The target was small ribosomal subunit protein bS20 from the Terrabacteria group.

Target sequence: MTSKKSAQKAARVSQRKAQRNKSIHSSVKTAVTKARKLILQNDLDAAQEAVKQAVKALDKAAQKGVIHPNNAARRKSRLMKRLNQTLAASQRQEE

Starting nanobody sequence: QGQLVESGGGLVQPGGSLRLSCADAGDGFSSYSMAWYRQAPGKERELVALIIVFDYTNYADFVKGRFTISRDNAKSTLYLQMNSLKPEDTAMYYCARIKGSRTIERYWGQGTRVTVSA

Here is the predicted structure of the unmutated complex.
């Protein structure tokens, strides 16, 4: 059983944590979506920068406990594989 | 305007090793994508190894674990460690900075010659 002041403090902390977590989720979604779009457009320079930002967002989300570390690792691996394959394929195009 | 300068080529016996270097002599060292290519006489230039963001790498099938691409951003230098060299590795080796949005542009160095012969 908590006192009234302890319960009020706990509620404020919980609300601020939830707002931070929602912001981190949105940041991850935005960063990953942008990276995927740029890879599909074959915009190599922008795609690599966007993947760097997506990896940073995924790592932050995992560090803060917003997403599971395994989820972050899988999504980073898939992004990097797609980027690597796209770049390698672009180097094999005949001129 | 950057310029890429390859070095470290030479004559080596089969089974030998060489370490190629590529210095970025211009402003700024690209940290996005760089590659090593090679061109043997009478053949088209072909990708040997690619390094991308976070130093992920991709190798041509013929490398079969014998070569390692790496870079040192503090020295603005790209490397290719070549082990277990074979006569078929004889070629001019080129460093390239890879750039592009809709079309791929490769900014080439002058090349360094590798000859693998008894």
């Amino acid at each position: 059983m908590t006192s009234k002041k302890s319960a009020q403090k706990a509620a404020r902390v919980s609300q601020r944590k939830a707002q931070r977590n929602k912001s981190i989720h949105s940041s991850v979604k935005t960063a990953v979506t942008k990276a995927r779009k740029l890879i599909l457009q074959n915009d190599l320079d922008a795609a690599q920068e966007a993947v760097k930002q997506a990896v940073k967002a995924l790592d932050k989300a995992a560090q803060k406990g917003v997403i599971h570390p395994n989820n972050a690792a899988r999504r980073k691996s898939r992004l990097m594989k797609r980027l690597n394959q796209t770049l390698a394929a672009s180097q094999r195009q005949e001129e | 305007q950057g310029q890429l300068v390859e070095s470290g080529g030479g004559l080596v016996q089969p089974g030998g090793s060489l370490r190629l270097s590529c210095a970025d002599a211009g402003d700024g060292f690209s940290s996005y994508s760089m590659a090593w290519y090679r061109q043997a006489p009478g053949k088209e230039r072909e990708l040997v190894a690619l390094i991308i963001v976070f130093d992920y790498t991709n190798y041509a099938d013929f490398v079969k674990g014998r070569f390692t691409i790496s870079r040192d951003n503090a020295k603005s230098t790209l490397y290719l460690q070549m082990n277990s060299l074979k006569p078929e590795d004889t070629a001019m080796y080129y460093c390239a900075r890879i750039k592009g949005s809709r079309t791929i542009e490769r900014y080439w160095g002058q090349g360094t010659r590798v000859t693998v012969s008894a």

All structures and binding outcomes described here were predicted by computation, and none was measured.

## Step 1: R106Y

For the R106Y variant, predicted affinity fell relative to the starting design. Arg106, in the binder's CDR3 loop, had lain against target Gln91 and formed a hydrogen bond with it. Tyrosine replaced a flexible, positively charged side chain with a neutral ring, but the variant could not be placed reliably on the target, so its contacts were unknown. The starting design remained the parent, the best design so far and the basis for the next step.

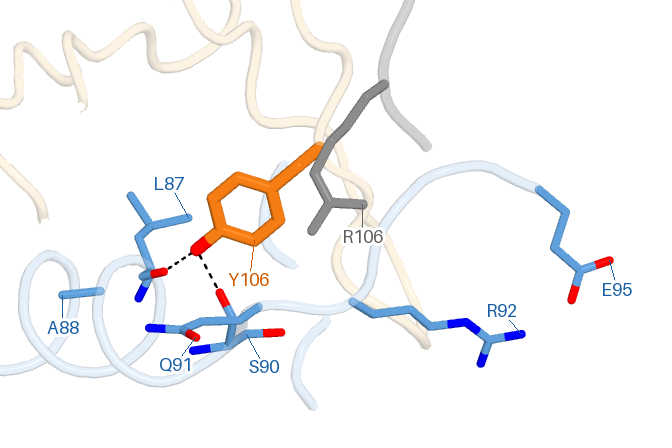
R106Y is shown near target Ser90, Gln91 and Glu95, with the old side chain in gray, the new one in orange and target residues in blue. Each close-up shows one of several predicted models, with close polar atoms joined by dashes; the text follows the consensus of the predictions, so the two can differ.

## Step 2: F54L

F54L made the nanobody a stronger predicted binder. In CDR2, Phe54 had rested against target Lys52, Val55 and Met80, and leucine kept the contacts with Lys52 and Val55. Binder Val53 also reached target Val51, while binder Leu50 and Ile98 lost touch with target Ala88 and Gln91, respectively. A smaller hydrophobic side chain may have fitted this helical surface more comfortably. F54L was carried forward.

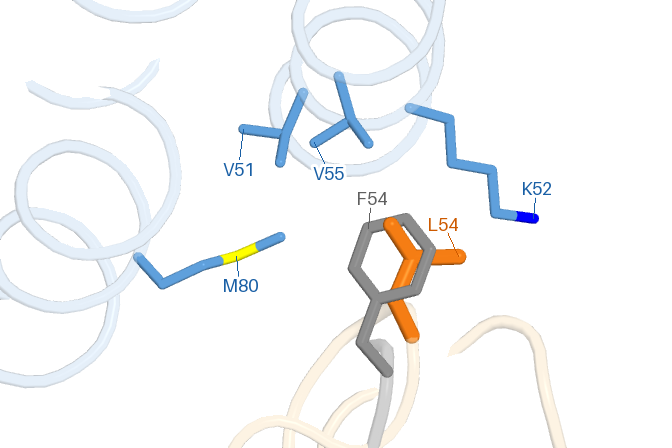
F54L is shown with target Val51, Lys52, Val55 and Met80.

## Step 3: R106K

With R106K in place, modelled binding was about the same as for the parent. Arginine had packed against target Gln91, whereas lysine only grazed Gln91 and Glu94. Elsewhere, binder Arg102 gained a salt bridge to target Asp43, and the Leu50 and Ile98 contacts lost in step 2 returned. These gains, or the preserved positive charge, may have offset the looser contact. The parent kept Arg106.

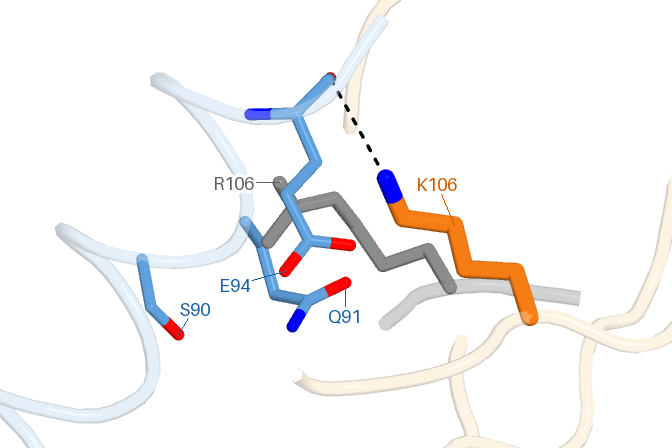
R106K is shown with target Ser90, Gln91 and Glu94.

## Step 4: I52T

Once I52T was in the sequence, predicted affinity was far lower. Ile52 in CDR2 had packed against the hydrophobic target residues Met80 and Leu83, and the variant had no dependable binding orientation. Threonine is branched like isoleucine but is shorter and carries a hydroxyl, so it was probably a poor match for this nonpolar patch. The substitution was discarded.

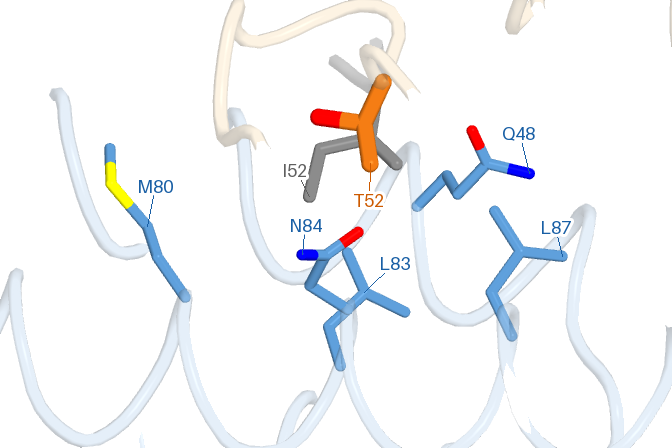
I52T is shown with target Met80, Leu83, Asn84 and Leu87.

## Step 5: I104V

For the I104V variant, computed affinity stayed level. Valine at this CDR3 position touched target Leu44 and Ser90 just as isoleucine had, suggesting that the extra carbon of isoleucine contributed little. The parent was unchanged.

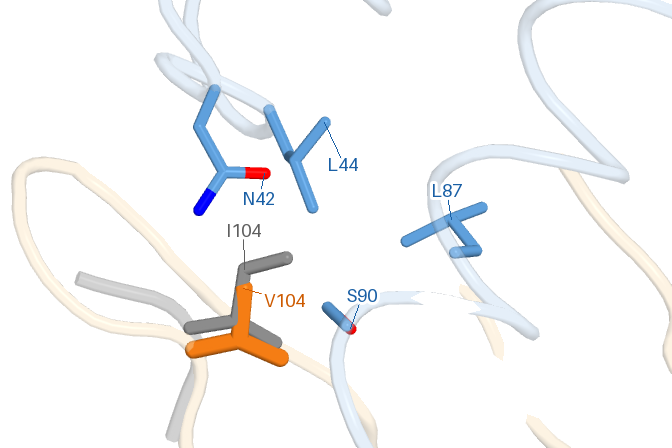
I104V is shown with target Asn42, Leu44, Leu87 and Ser90.

## Step 6: Y56N

Y56N gave a nanobody predicted to bind more strongly. Tyr56 in CDR2 had leaned on target Met80, and asparagine preserved that contact while adding a hydrogen bond to target Asn84. Binder Asn58 also gained a hydrogen bond to Asn84, and the backbone of binder Val53 gained one to target Gln48, although some packing was lost elsewhere. The compact amide appeared to let the loop pair better with these polar groups. Y56N joined F54L in the parent.

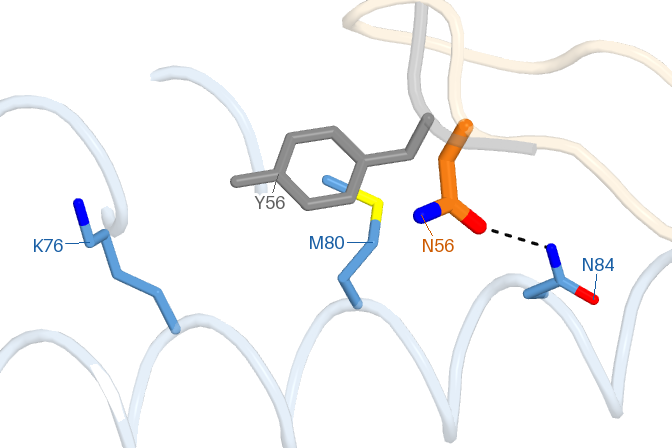
Y56N is shown with target Lys76, Met80 and Asn84.

## Step 7: I52Y+R106N

With I52Y+R106N in place, predicted binding was far weaker than for the parent. Binder Ile52 had sat against target Leu83, Asn84 and Leu87, while binder Arg106 had hydrogen-bonded to target Gln91 and touched Glu95. No reliable complex emerged for the variant. Tyrosine may have crowded the helix, and asparagine lacked arginine's reach and charge, but their effects could not be separated. Neither was kept.

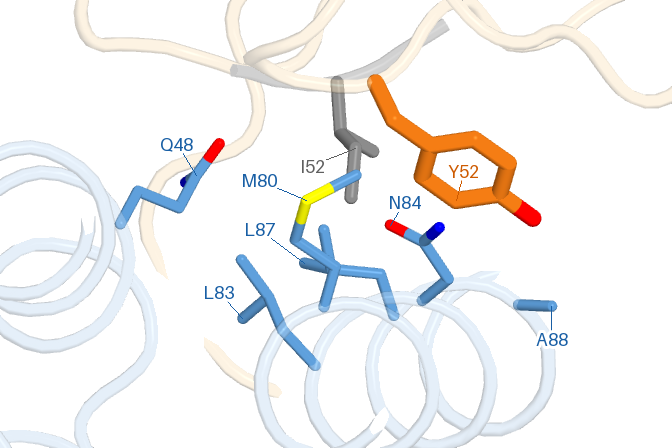
I52Y is shown with target Met80, Leu83, Asn84 and Leu87.

## Step 8: R106T

Once R106T was introduced, expected affinity was lower. Arginine's hydrogen bond to target Gln91 and its contact with Glu95 gave way to marginal contacts with Gln91 and Glu94. Lysine had been tolerated with similarly faint contacts, so the loss of positive charge near the target's glutamates was a plausible cause. Arg106 stayed.

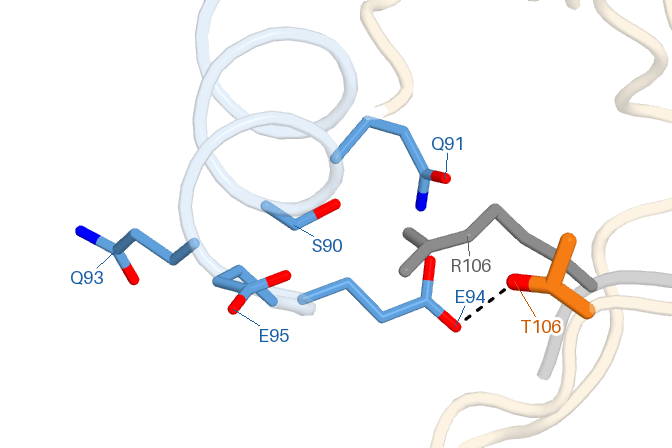
R106T is shown with target Gln91, Glu94 and Glu95.

## Step 9: R106I

For the R106I variant, predicted affinity fell sharply. Isoleucine packed against target Glu94 but could not replace the hydrogen bond to Gln91, and binder Asn58 lost contact with target Ala88. A hydrocarbon side chain beside a carboxylate was probably a poor exchange for a positively charged hydrogen bond donor. The variant was set aside.

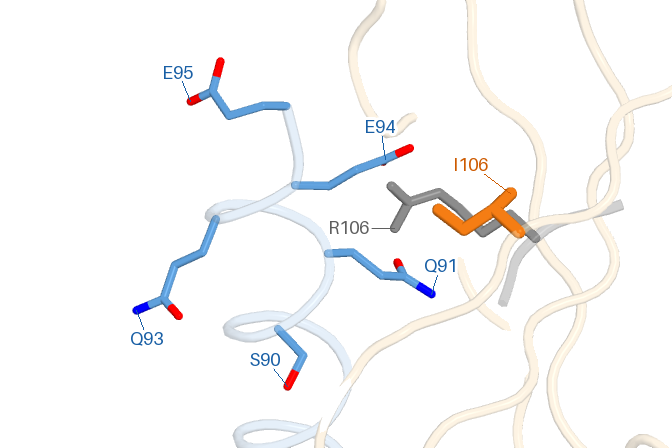
R106I is shown with target Gln91, Glu94 and Glu95.

## Step 10: G100M+E105R

G100M+E105R left the nanobody a stronger binder in the model. Gly100 in CDR3 had used its backbone to hydrogen-bond with target Asp45. Methionine retained this bonding, added a backbone hydrogen bond to target Leu44, and laid its side chain against Leu44 and Leu87. Binder Tyr32 gained contact with target Glu49, while binder Ile104 and Leu54 lost contact with target Leu44 and Met80, respectively.

Binder position 105 made no lasting contact as either glutamate or arginine. Hydrophobic packing by Met100 was therefore the more visible explanation, although the charge reversal could also have contributed. Both substitutions entered the parent.

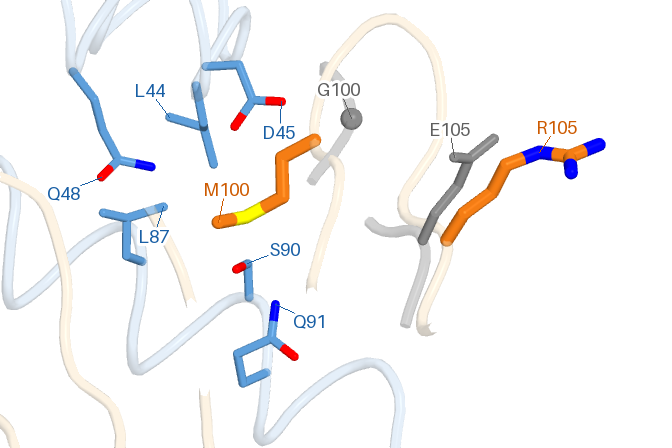
G100M+E105R is shown with target Leu44, Asp45, Leu87 and Gln91.

## Step 11: S33D+I104T

With S33D+I104T in place, computed binding was much weaker than for the parent. Ser33 in CDR1 had hydrogen-bonded to target Gln48, whereas binder Ile104 had only skimmed target Ser90, Gln91 and Glu94. The variant's position on the target was uncertain. Burying a charged aspartate may have been costly, but neither substitution was tested alone, and both were dropped.

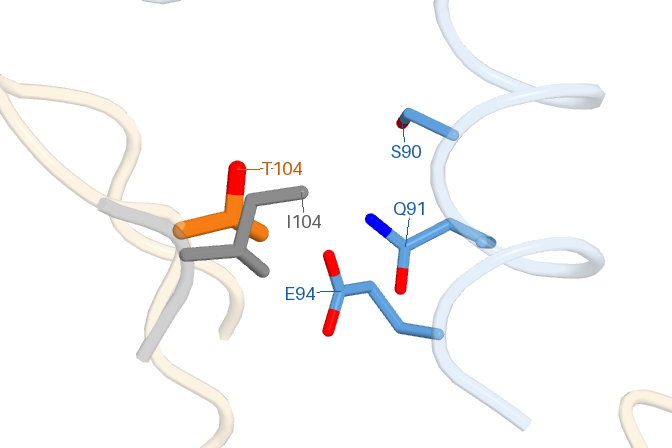
I104T is shown near target Ser90, Gln91 and Glu94, with the variant overlaid on the parent's pose.

## Step 12: N58S+I104Y

Once N58S+I104Y was in the sequence, predicted affinity was far lower. Asn58 in CDR2 had hydrogen-bonded to target Asn84 and Arg92 and packed against Asn84 and Ala88. Serine kept only the hydrogen bond to Asn84.

Binder Tyr104 engaged the target more than isoleucine had, bonding to Gln91 and resting against Gln91 and Glu94. However, binder Met100 lost contact with target Leu87, and the backbone of binder Tyr59 lost its bond to target Arg92. The new contacts apparently did not repay these losses, and the parent was retained.

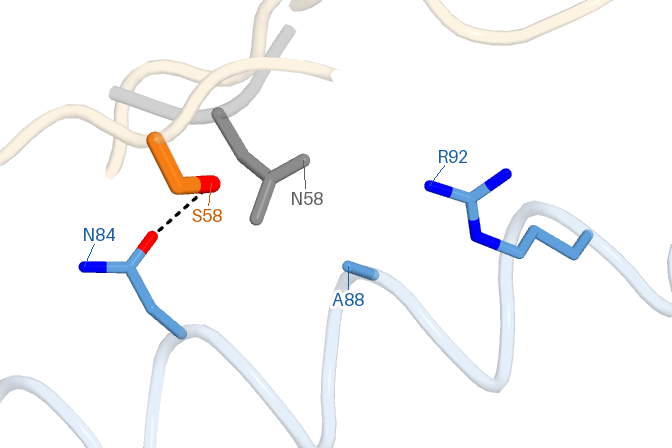
N58S is shown with target Asn84, Ala88 and Arg92.

## Step 13: I52T+V53A

For the I52T+V53A variant, modelled affinity dropped steeply. Binder Ile52 had covered target Leu83, Asn84 and Leu87, and its neighbour Val53 had packed against target Gln48, Lys52 and Met80. With both side chains shortened, no trustworthy arrangement of the complex was found. I52T alone had been very damaging in step 4 and might have sufficed here, leaving the cost of V53A unknown. Neither was adopted.

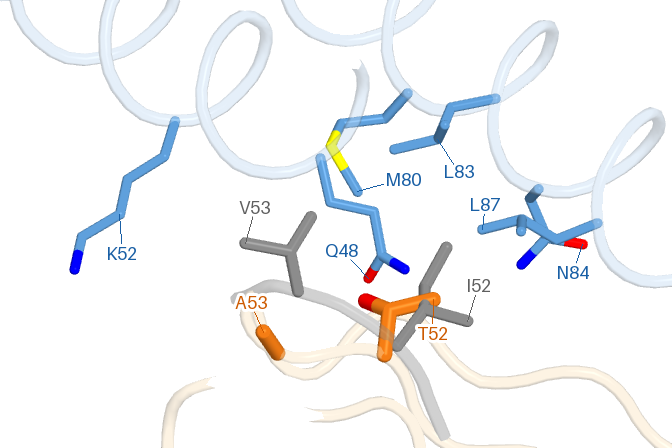
I52T+V53A is shown near target Gln48, Lys52, Met80, Leu83 and Leu87, with the variant overlaid on the parent's pose.

## Step 14: S33T

S33T made the nanobody a stronger predicted binder. Threonine formed a hydrogen bond to target Gln48 just as serine had, so the contacts did not explain the gain. Its added methyl group may have helped hold the hydroxyl in position. S33T was carried forward.

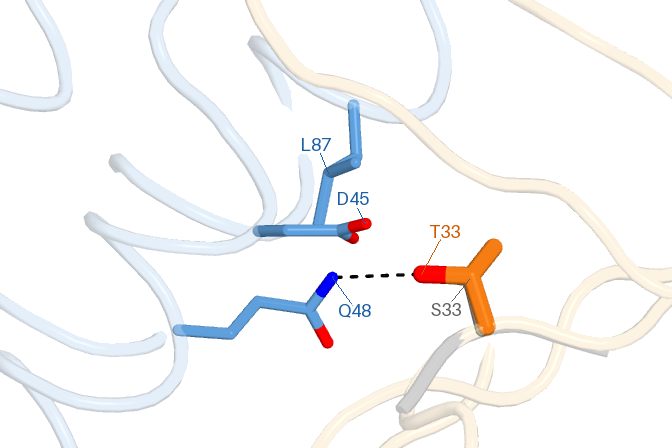
S33T is shown with target Asp45, Gln48 and Leu87.

## Step 15: N56L+M100K

With N56L+M100K in place, binding was predicted to be weaker than for the parent. Binder Leu56 touched target Met80 and Asn84 but could not make asparagine's hydrogen bond, and binder Asn58 also lost its bond to Asn84. Binder Lys100 still contacted target Leu44 and Asp45 and gained a hydrogen bond to the backbone of Asn42, but it gave up the backbone bond to Leu44 and the packing against Leu87. Both polar pairing and hydrophobic contact thus appeared to suffer, in unknown proportions. The pair was rejected.

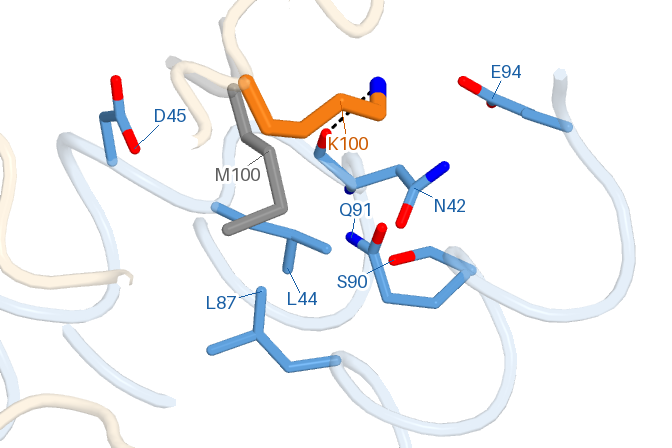
M100K is shown with target Asn42, Leu44, Asp45 and Leu87.

## Step 16: N58S+I104V

Once N58S+I104V was introduced, computed affinity was lower. Binder Asn58 had bonded to target Asn84 and packed against Asn84 and Ala88, which serine scarcely reached. Binder Val104 lost isoleucine's contact with target Ser90 and only brushed Gln91. Because I104V had been neutral in step 5, N58S was the likelier cause, though that earlier test used a different parent. Neither substitution was kept.

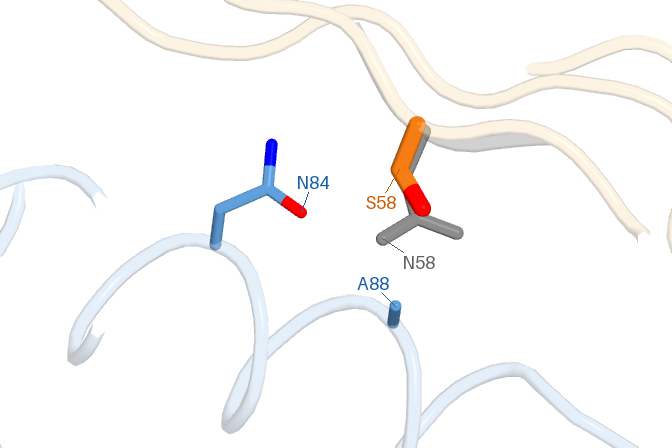
N58S is shown with target Asn84 and Ala88.

## Step 17: I52A+N58D

For the I52A+N58D variant, predicted affinity fell far below the parent's. Alanine replaced isoleucine's packing along the target helix with glancing contacts at Gln48 and Leu87. Aspartate, which lacks asparagine's side-chain hydrogen bond donor, lost the bond to target Asn84 and hardly met Ala88. Binder Tyr32 also disengaged from target Gln48 and Glu49. Either substitution could have loosened the interface, and the parent stood.

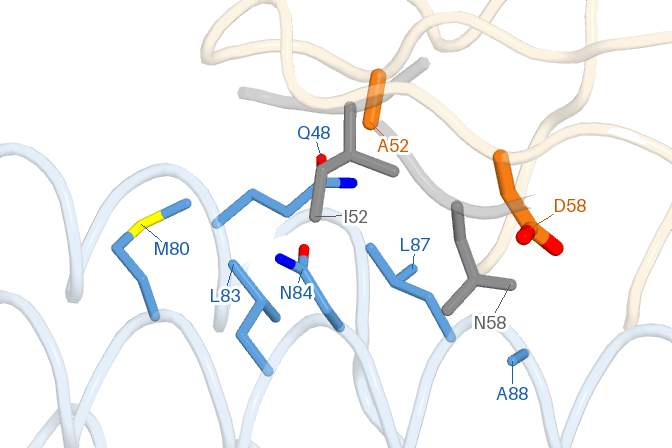
I52A+N58D is shown with target Gln48, Leu83, Asn84, Leu87 and Ala88.

## The resulting design

The best design in the series came from step 14 and carried S33T+F54L+Y56N+G100M+E105R. It was predicted to bind far better than the starting nanobody, with a confidently modelled interface.

Final sequence: QGQLVESGGGLVQPGGSLRLSCADAGDGFSSYTMAWYRQAPGKERELVALIIVLDNTNYADFVKGRFTISRDNAKSTLYLQMNSLKPEDTAMYYCARIKMSRTIRRYWGQGTRVTVSA

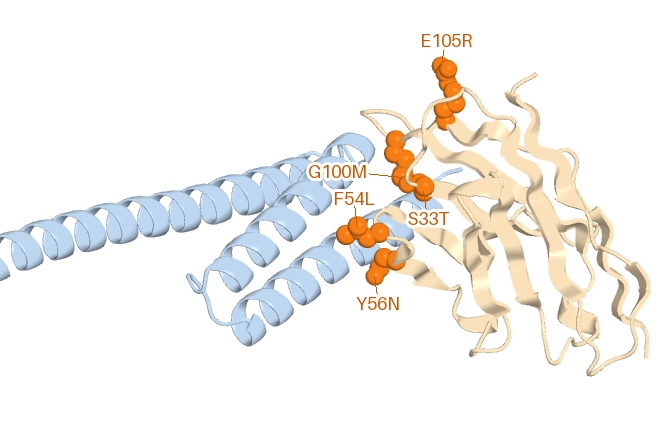
The whole final complex is shown with the target in pale blue, the binder in pale orange and the side chains that differ from the start as orange spheres.

The predictions favored a binder whose CDR2 laid medium-sized aliphatic side chains on the target's helices. Binder Leu50, Ile52, Val53 and Leu54 together covered target Lys52, Val55, Met80, Leu83 and Leu87. Beside them, the neutral amides of binder Asn56 and Asn58 paired with target Asn84, and the small, hydroxyl-bearing Thr33 paired with target Gln48. In CDR3, the favored design had hydrophobic Met100, introduced together with Arg105, against target Leu44 and Leu87. It also kept a long, positive side chain at position 106 near target Gln91, where arginine and lysine performed alike.

The predictions argued against neutral residues at binder position 106 and against replacing Ile52, since every variant that did so fared far worse. On the less certain evidence of paired substitutions, they also disfavored aspartate at binder position 33, leucine at 56, serine or aspartate at 58, and lysine at 100.